User: The target is bacterial inosine-5'-monophosphate dehydrogenase.

Target sequence: MNVGHILKAKGADVFTLRPEVSLAEVVQVLAERRIGAIVLVDEAGRVAGIVSERDVVRVLAKFGAGVLEKPIGEAMTVKVKTCSSETAIEEVLAIMTKGRFRHLPVIDGGRLSGIVSIGDVVKTKIEEAEREAEQMREYIAAG

Starting binder: SIRARMRALRRRLEALYRSYVEMIPGVEPGEEPTEEAIARAFGLSPEFVRDLRRRFARLFRALA

All structures and binding effects discussed here are computed predictions, not measurements.

What does the first step, A41Y/L59W, do?

Reply: The modelled interaction gets weaker. In the binder's loop, Tyr41 keeps alanine's backbone hydrogen bond to target Arg102 and adds side-chain contact. In binder helix 3, however, Leu59 rests against target Ala129 and Glu130, whereas tryptophan finds no lasting contact, and the binder shifts. The ring may be too bulky there. The starting design remains the template.

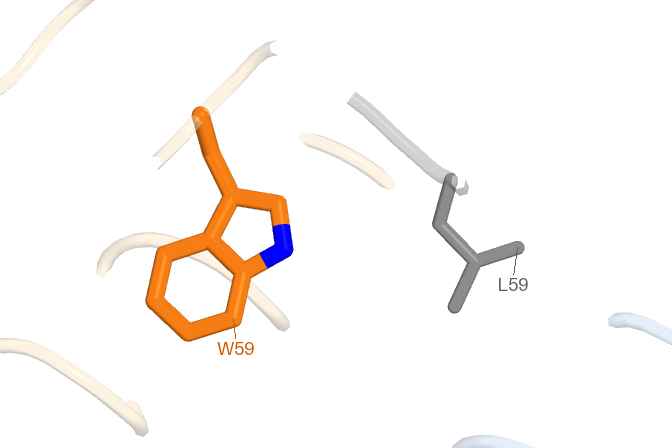
L59W, with the old binder laid onto the new pose, the old side chain gray and the new orange; target residues, blue in close-ups, are too distant to be drawn. In every panel, a dashed line is a polar contact in that particular model; the text counts only contacts that most of the models share.

User: And A41N/L59V, at the same positions?

Reply: This also weakens the modelled interaction. Binder Asn41 adds a hydrogen bond to target Arg54, while Val59 trades target Ala129 for Ile126 and keeps Glu130. Shorter, branched valine may fit less well than leucine, but the two mutations cannot be judged separately.

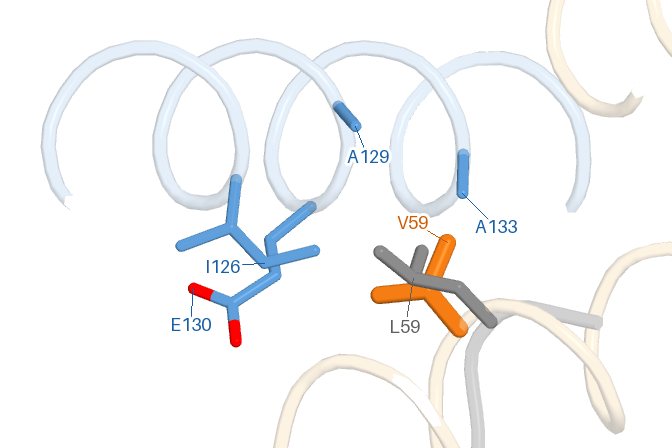
L59V with target Ile126, Ala129, Glu130 and Ala133.

User: What happens with M6K/A39E?

Reply: The modelled interaction gets stronger, and this becomes the template. In binder helix 1, Lys6 lies against target Met136 as methionine did, presumably using its hydrocarbon stem. Position 39, in helix 2, has no persistent target contact before or after. Binder Met23 gains target Arg102 while Ile2 loses target Met136, so the contacts offer no clear explanation.

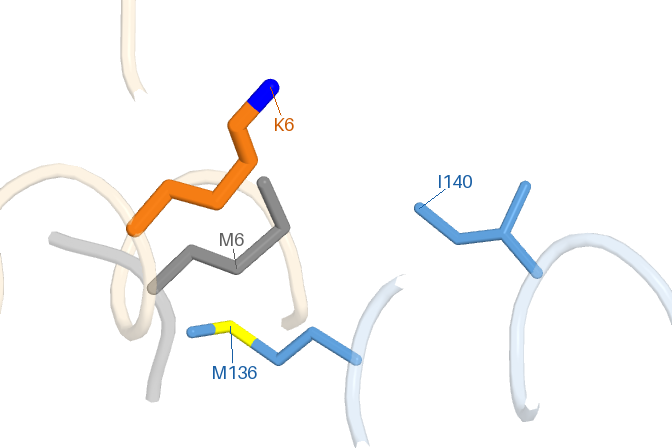
M6K with target Met136 and Ile140.

User: How does P25K/L44F fare?

Reply: It strengthens the modelled interaction, and both mutations are carried forward. Leu44 in the binder's loop touches target Gly119, and phenylalanine extends that contact to Ile118. Glycine has no side chain, leaving a surface that a flat ring can plausibly cover. Binder Lys25 loses proline's faint contact with target Arg102, though it could still contribute indirectly.

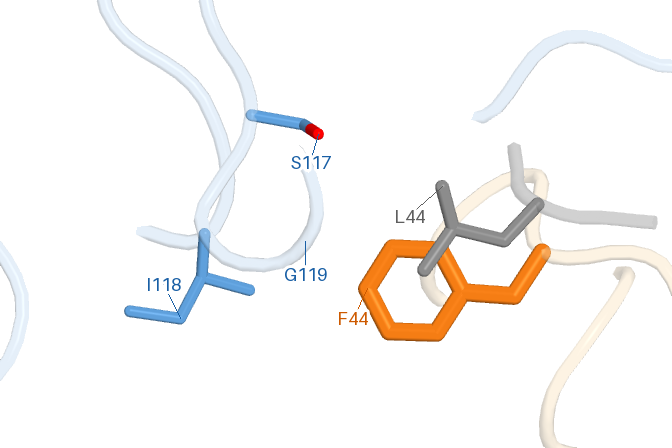
L44F with target Ser117, Ile118 and Gly119.

User: What about L9Q/F48L?

Reply: The modelled interaction becomes much weaker. Binder Leu9 nestles among target Ala129, Glu132, Ala133 and Met136. Glutamine hydrogen-bonds to the Ala129 backbone and still touches Glu132, but gives up Ala133 and Met136. In binder helix 3, Leu48 keeps target Lys123 but loses the ring's contact with Gly119. The new hydrogen bond seems poor compensation for the lost nonpolar contact.

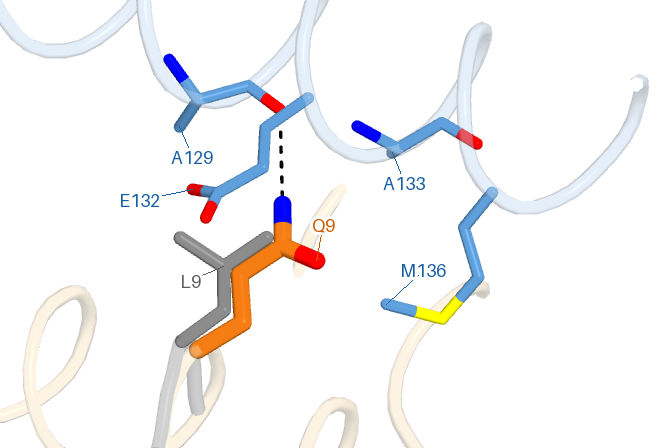
L9Q with target Ala129, Glu132, Ala133 and Met136.

User: Does K6S/F42E change anything?

Reply: The modelled interaction stays about the same, so the template is unchanged. Binder Ser6 only grazes target Met136. In the loop, Phe42 touches target Arg102 and Ile118 and makes a backbone hydrogen bond to His103, whereas Glu42 sits beside the like-charged target Glu53. Binder Arg40 loses its salt bridge to Glu53 too. Perhaps new contacts offset this: binder Leu16 reaches target Ile126, and the Met23 backbone bonds to target Arg102.

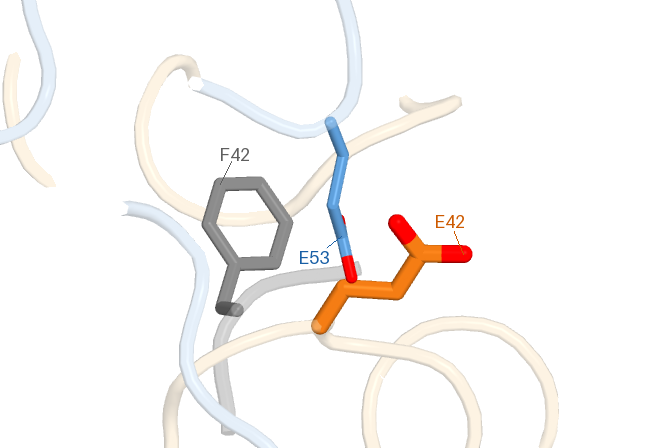
F42E with target Glu53, the old binder laid onto the new pose.

User: What comes of I2V/L9D/F42R/F48H?

Reply: A far weaker modelled interaction, with no reliable placement of the binder. In the template, binder Ile2 meets target Tyr139 and Ile140, and Leu9, Phe42 and Phe48 supply further nonpolar contact. Putting aspartate in Leu9's place, beside target Glu132, is a likely problem, but any of these mutations could contribute.

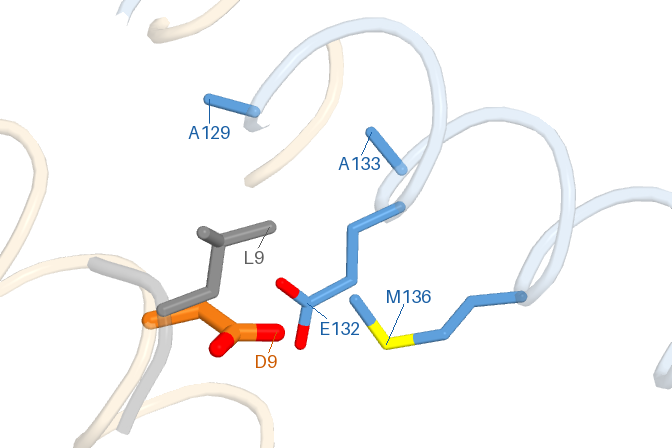
L9D laid onto the earlier design's pose, with target Ala129, Glu132, Ala133 and Met136.

User: And E39K/L59F?

Reply: Again the modelled interaction weakens sharply, and the binder's position is uncertain. In the current template, binder Glu39 forms a salt bridge with target Arg34, so lysine would replace attraction with repulsion. Phenylalanine may also fit poorly where binder Leu59 meets target Ala129 and Glu130.

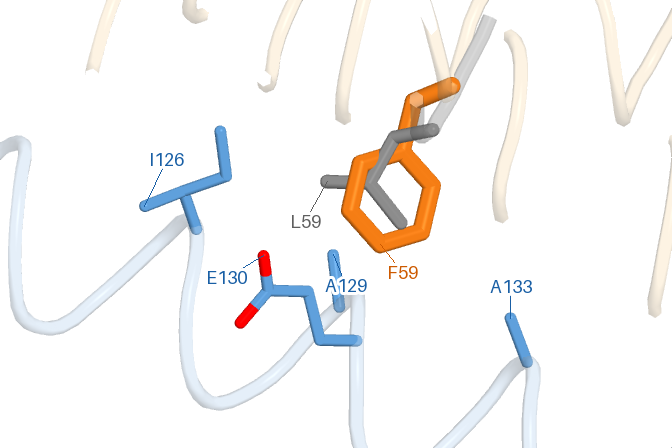
L59F with target Ile126, Ala129, Glu130 and Ala133.

User: What is the effect of L9E/L59T?

Reply: The modelled interaction is much weaker, with no trustworthy bound arrangement. Both binder leucines normally converge on target Ala129. Glutamate at 9 would bring negative charge next to target Glu132, while threonine at 59 offers less nonpolar surface, so this patch probably suffers from both sides.

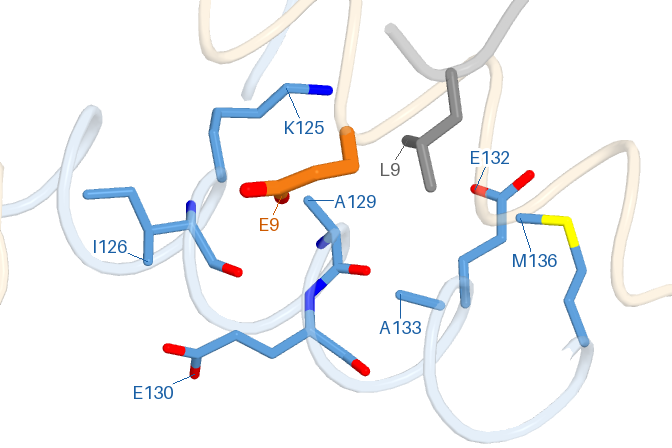
L9E laid onto the earlier design's pose, with target residues including Ala129, Glu132, Ala133 and Met136.

User: How about R40Y/F42Q?

Reply: That pair weakens the modelled interaction. Binder Arg40, in helix 2, forms a salt bridge with target Glu53; tyrosine instead touches target Arg100 and bonds through its backbone to Arg102. Binder Gln42 merely brushes target Arg54 and Arg102, losing the ring's contact with Ile118. Binder Leu52 also leaves target Lys123. The new contacts apparently fail to cover these losses.

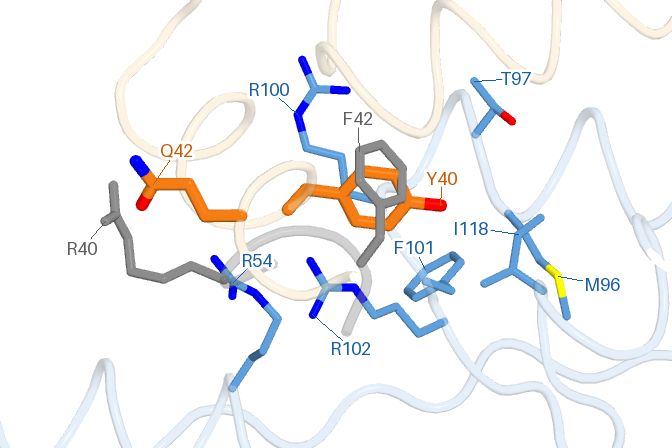
R40Y/F42Q, the old binder laid onto the new pose, with target residues including Arg54, Arg100, Arg102 and Ile118.

User: What does R5M/L9D/L16F/R55A give?

Reply: The modelled interaction gets far weaker, and no dependable pose emerges. Aspartate again replaces binder Leu9, and Ala55 cannot reproduce the salt bridges from binder Arg55 to target Glu127 and Glu130. The other mutations alter binder Arg5, against target Met136, and Leu16, against target Val122 and Lys125. Their separate effects are unknown.

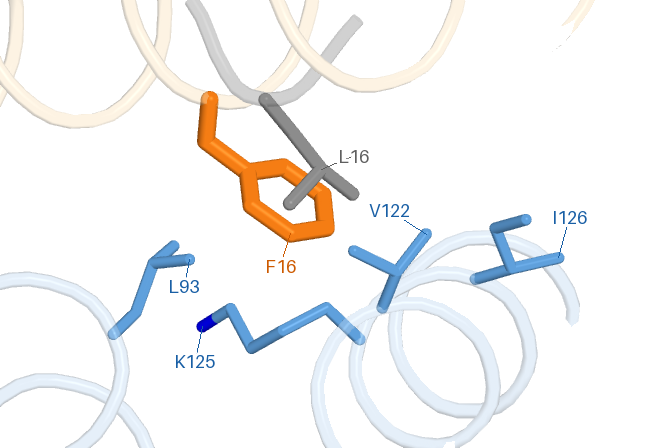
L16F laid onto the earlier design's pose, with target Leu93, Val122, Lys125 and Ile126.

User: What happens with M23F/L59T?

Reply: The result is a weaker modelled interaction. Met23, in binder helix 1, touches target Arg100, Arg102 and Ile118, and phenylalanine adds Met96, Thr97 and Phe101. Yet binder Thr59 retains only target Ala129, Phe44 loses target Ile118, and Phe42 loses its backbone bond to target His103. The ring may displace the neighboring loop, or threonine may be responsible; broader contact at one position does not guarantee a gain.

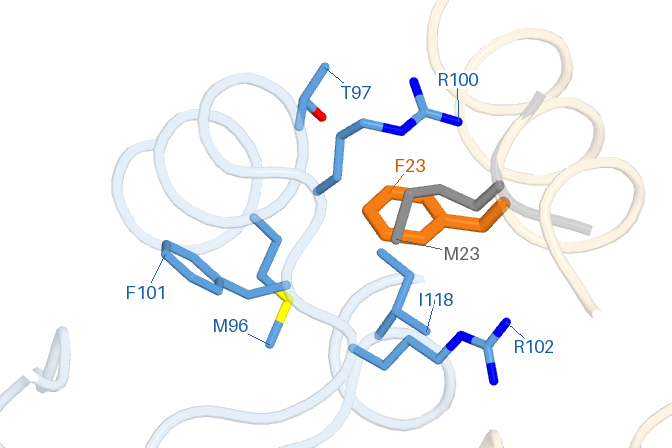
M23F with target Met96, Thr97, Arg100, Phe101, Arg102 and Ile118.

User: And K25L/P33E/A41S/F42Q?

Reply: The modelled interaction gets stronger, making this the new template. Binder positions 25 and 33 have no lasting target contact before or after, and Ser41 drops alanine's faint ones. Binder Gln42 exchanges phenylalanine's contacts for a backbone hydrogen bond to target Arg102. The binder's Met23 also bonds to Arg102 and reaches target Thr97, while Leu16 gains target Ile126, although Arg40 loses its salt bridge to target Glu53. The binder may settle better overall, but F42Q also appeared in a weaker variant and cannot take the credit alone.

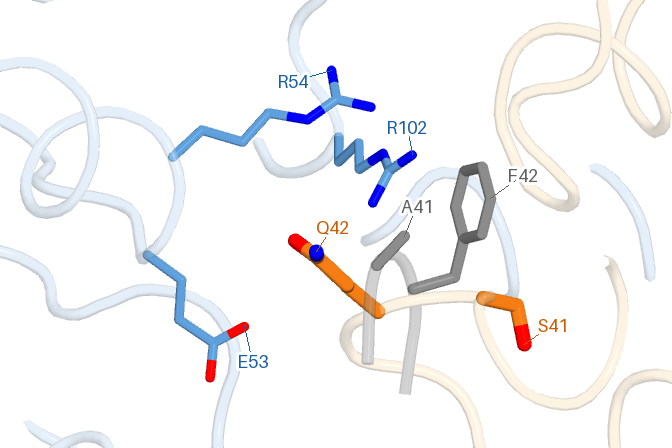
F42Q/A41S, the old binder laid onto the new pose, with target Glu53, Arg54 and Arg102.

User: What about R5K/L13F?

Reply: Here the modelled interaction weakens. Binder Arg5 lies against target Met136, which lysine hardly reaches, and binder Lys6 loses that residue as well. Phe13 only skims target Ile126 and Ala129, adding little to leucine's marginal contact with Ala129. Binder Met23 also lets go of target Ile118. Thinner coverage of these nonpolar residues is a plausible cause.

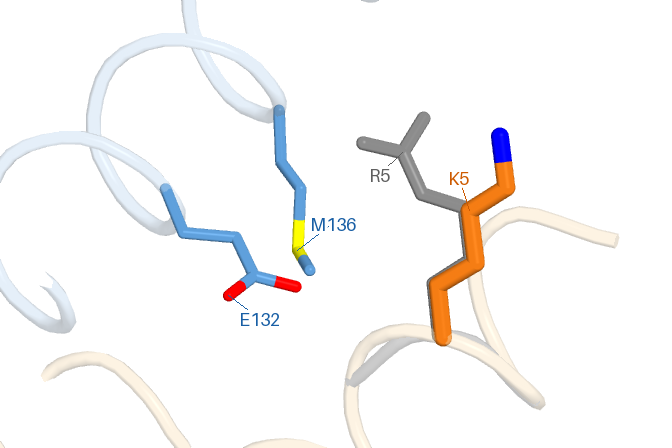
R5K with target Glu132 and Met136.

User: How does K6P/L13A turn out?

Reply: It makes the modelled interaction weaker. Binder Pro6 still touches target Met136, but proline lacks the backbone NH that helices use for hydrogen bonding and may distort helix 1. Binder Ala13 loses leucine's light touch on target Ala129, and contact with target Glu130 passes from binder Leu59 to Arg55. These small changes alone do not clearly explain the result.

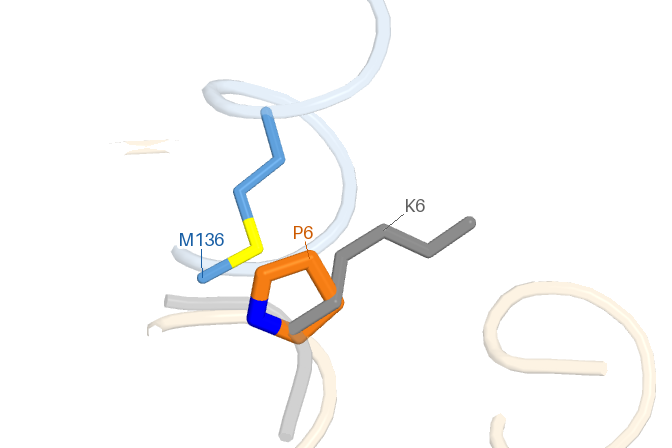
K6P with target Met136.

User: What does I2F/M23Q/G43N/L59Y do?

Reply: The modelled interaction weakens greatly, leaving the binding arrangement unresolved. Larger rings replace binder Ile2, against target Tyr139 and Ile140, and Leu59, against target Ala129 and Glu130. Polar glutamine replaces binder Met23 beside target Thr97 and Ile118, and the loop loses flexible Gly43, near target Glu53. Crowding, added polarity or loop strain could each matter.

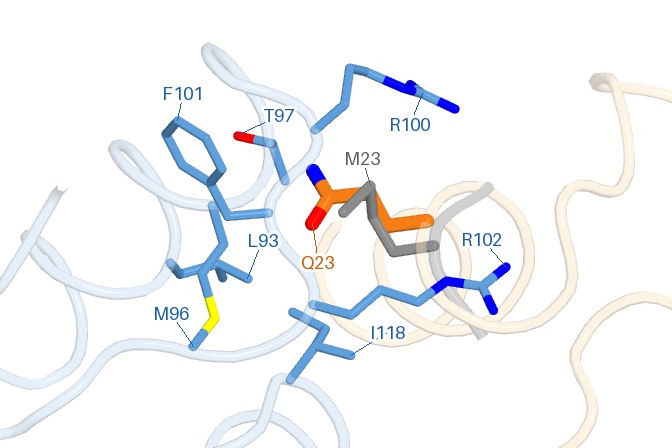
M23Q laid onto the earlier design's pose, with target residues including Thr97, Arg100, Arg102 and Ile118.

User: And M23A/L59M?

Reply: The modelled interaction gets weaker. Binder Ala23 keeps the backbone bond to target Arg102 and contact with Ile118, but loses methionine's reach to Thr97 and Arg100. Binder Met59 retains leucine's contacts and adds target Ala133, while Leu52 loses target Ile126. Shortening residue 23 is a plausible cause, though methionine at 59 is not tested alone.

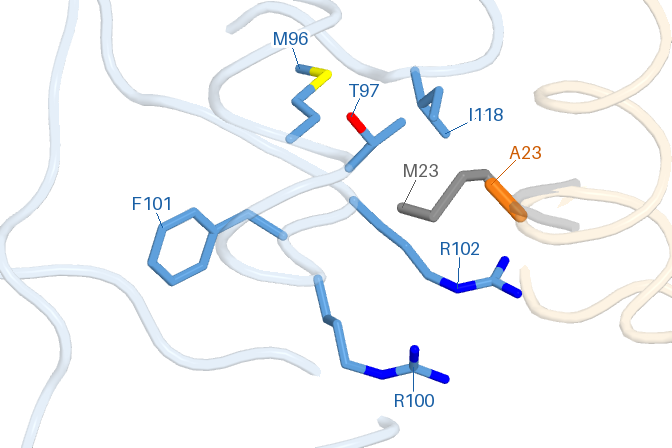
M23A with target residues including Thr97, Arg100, Arg102 and Ile118.

User: Which design is best overall, and what does this target want from a binder?

Reply: The best is the template produced by K25L/P33E/A41S/F42Q. It carries M6K/P25L/P33E/A39E/A41S/F42Q/L44F relative to the start, and its modelled interaction is far stronger, with a confidently predicted interface.

Final binder: SIRARKRALRRRLEALYRSYVEMILGVEPGEEETEEAIERSQGFSPEFVRDLRRRFARLFRALA

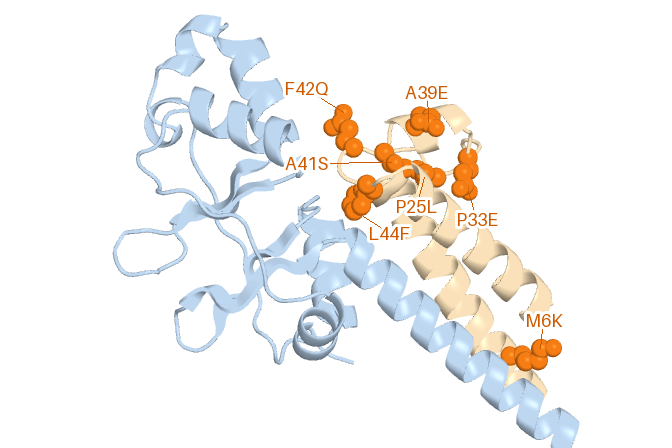
The whole final complex, with the target pale blue, the binder pale orange and side chains that differ from the start as orange spheres.

The predictions favor nonpolar coverage of the target helix running from Ile118 to Ile140. Binder Ile2 meets target Tyr139 and Ile140, the long side chains of Arg5 and Lys6 cover target Met136, and Leu9 and Leu59 flank target Ala129. Binder Leu16, Ile24, Leu52 and Phe56 cover the region of target Val122 and Ile126, while Phe44 and Phe48 lie over target Gly119. Binder Met23 spans target Thr97, Arg100 and Ile118.

Around this core, the favored design pairs arginines with acidic residues: binder Arg12 with target Glu132, Arg55 with target Glu127 and Glu130, and Arg58 with target Glu130. Target Arg102 takes backbone hydrogen bonds from binder Met23 and Gln42, and position 42 need not be aromatic.

Because mutations always come in groups, the cautions are inferences. The predictions most strongly disfavor variants with polar or acidic residues at binder position 9. They also favor keeping leucine at 59 and methionine at 23, since every variant with a replacement there, larger or smaller, has a weaker modelled interaction, and they argue for avoiding proline at 6 and lysine at 39.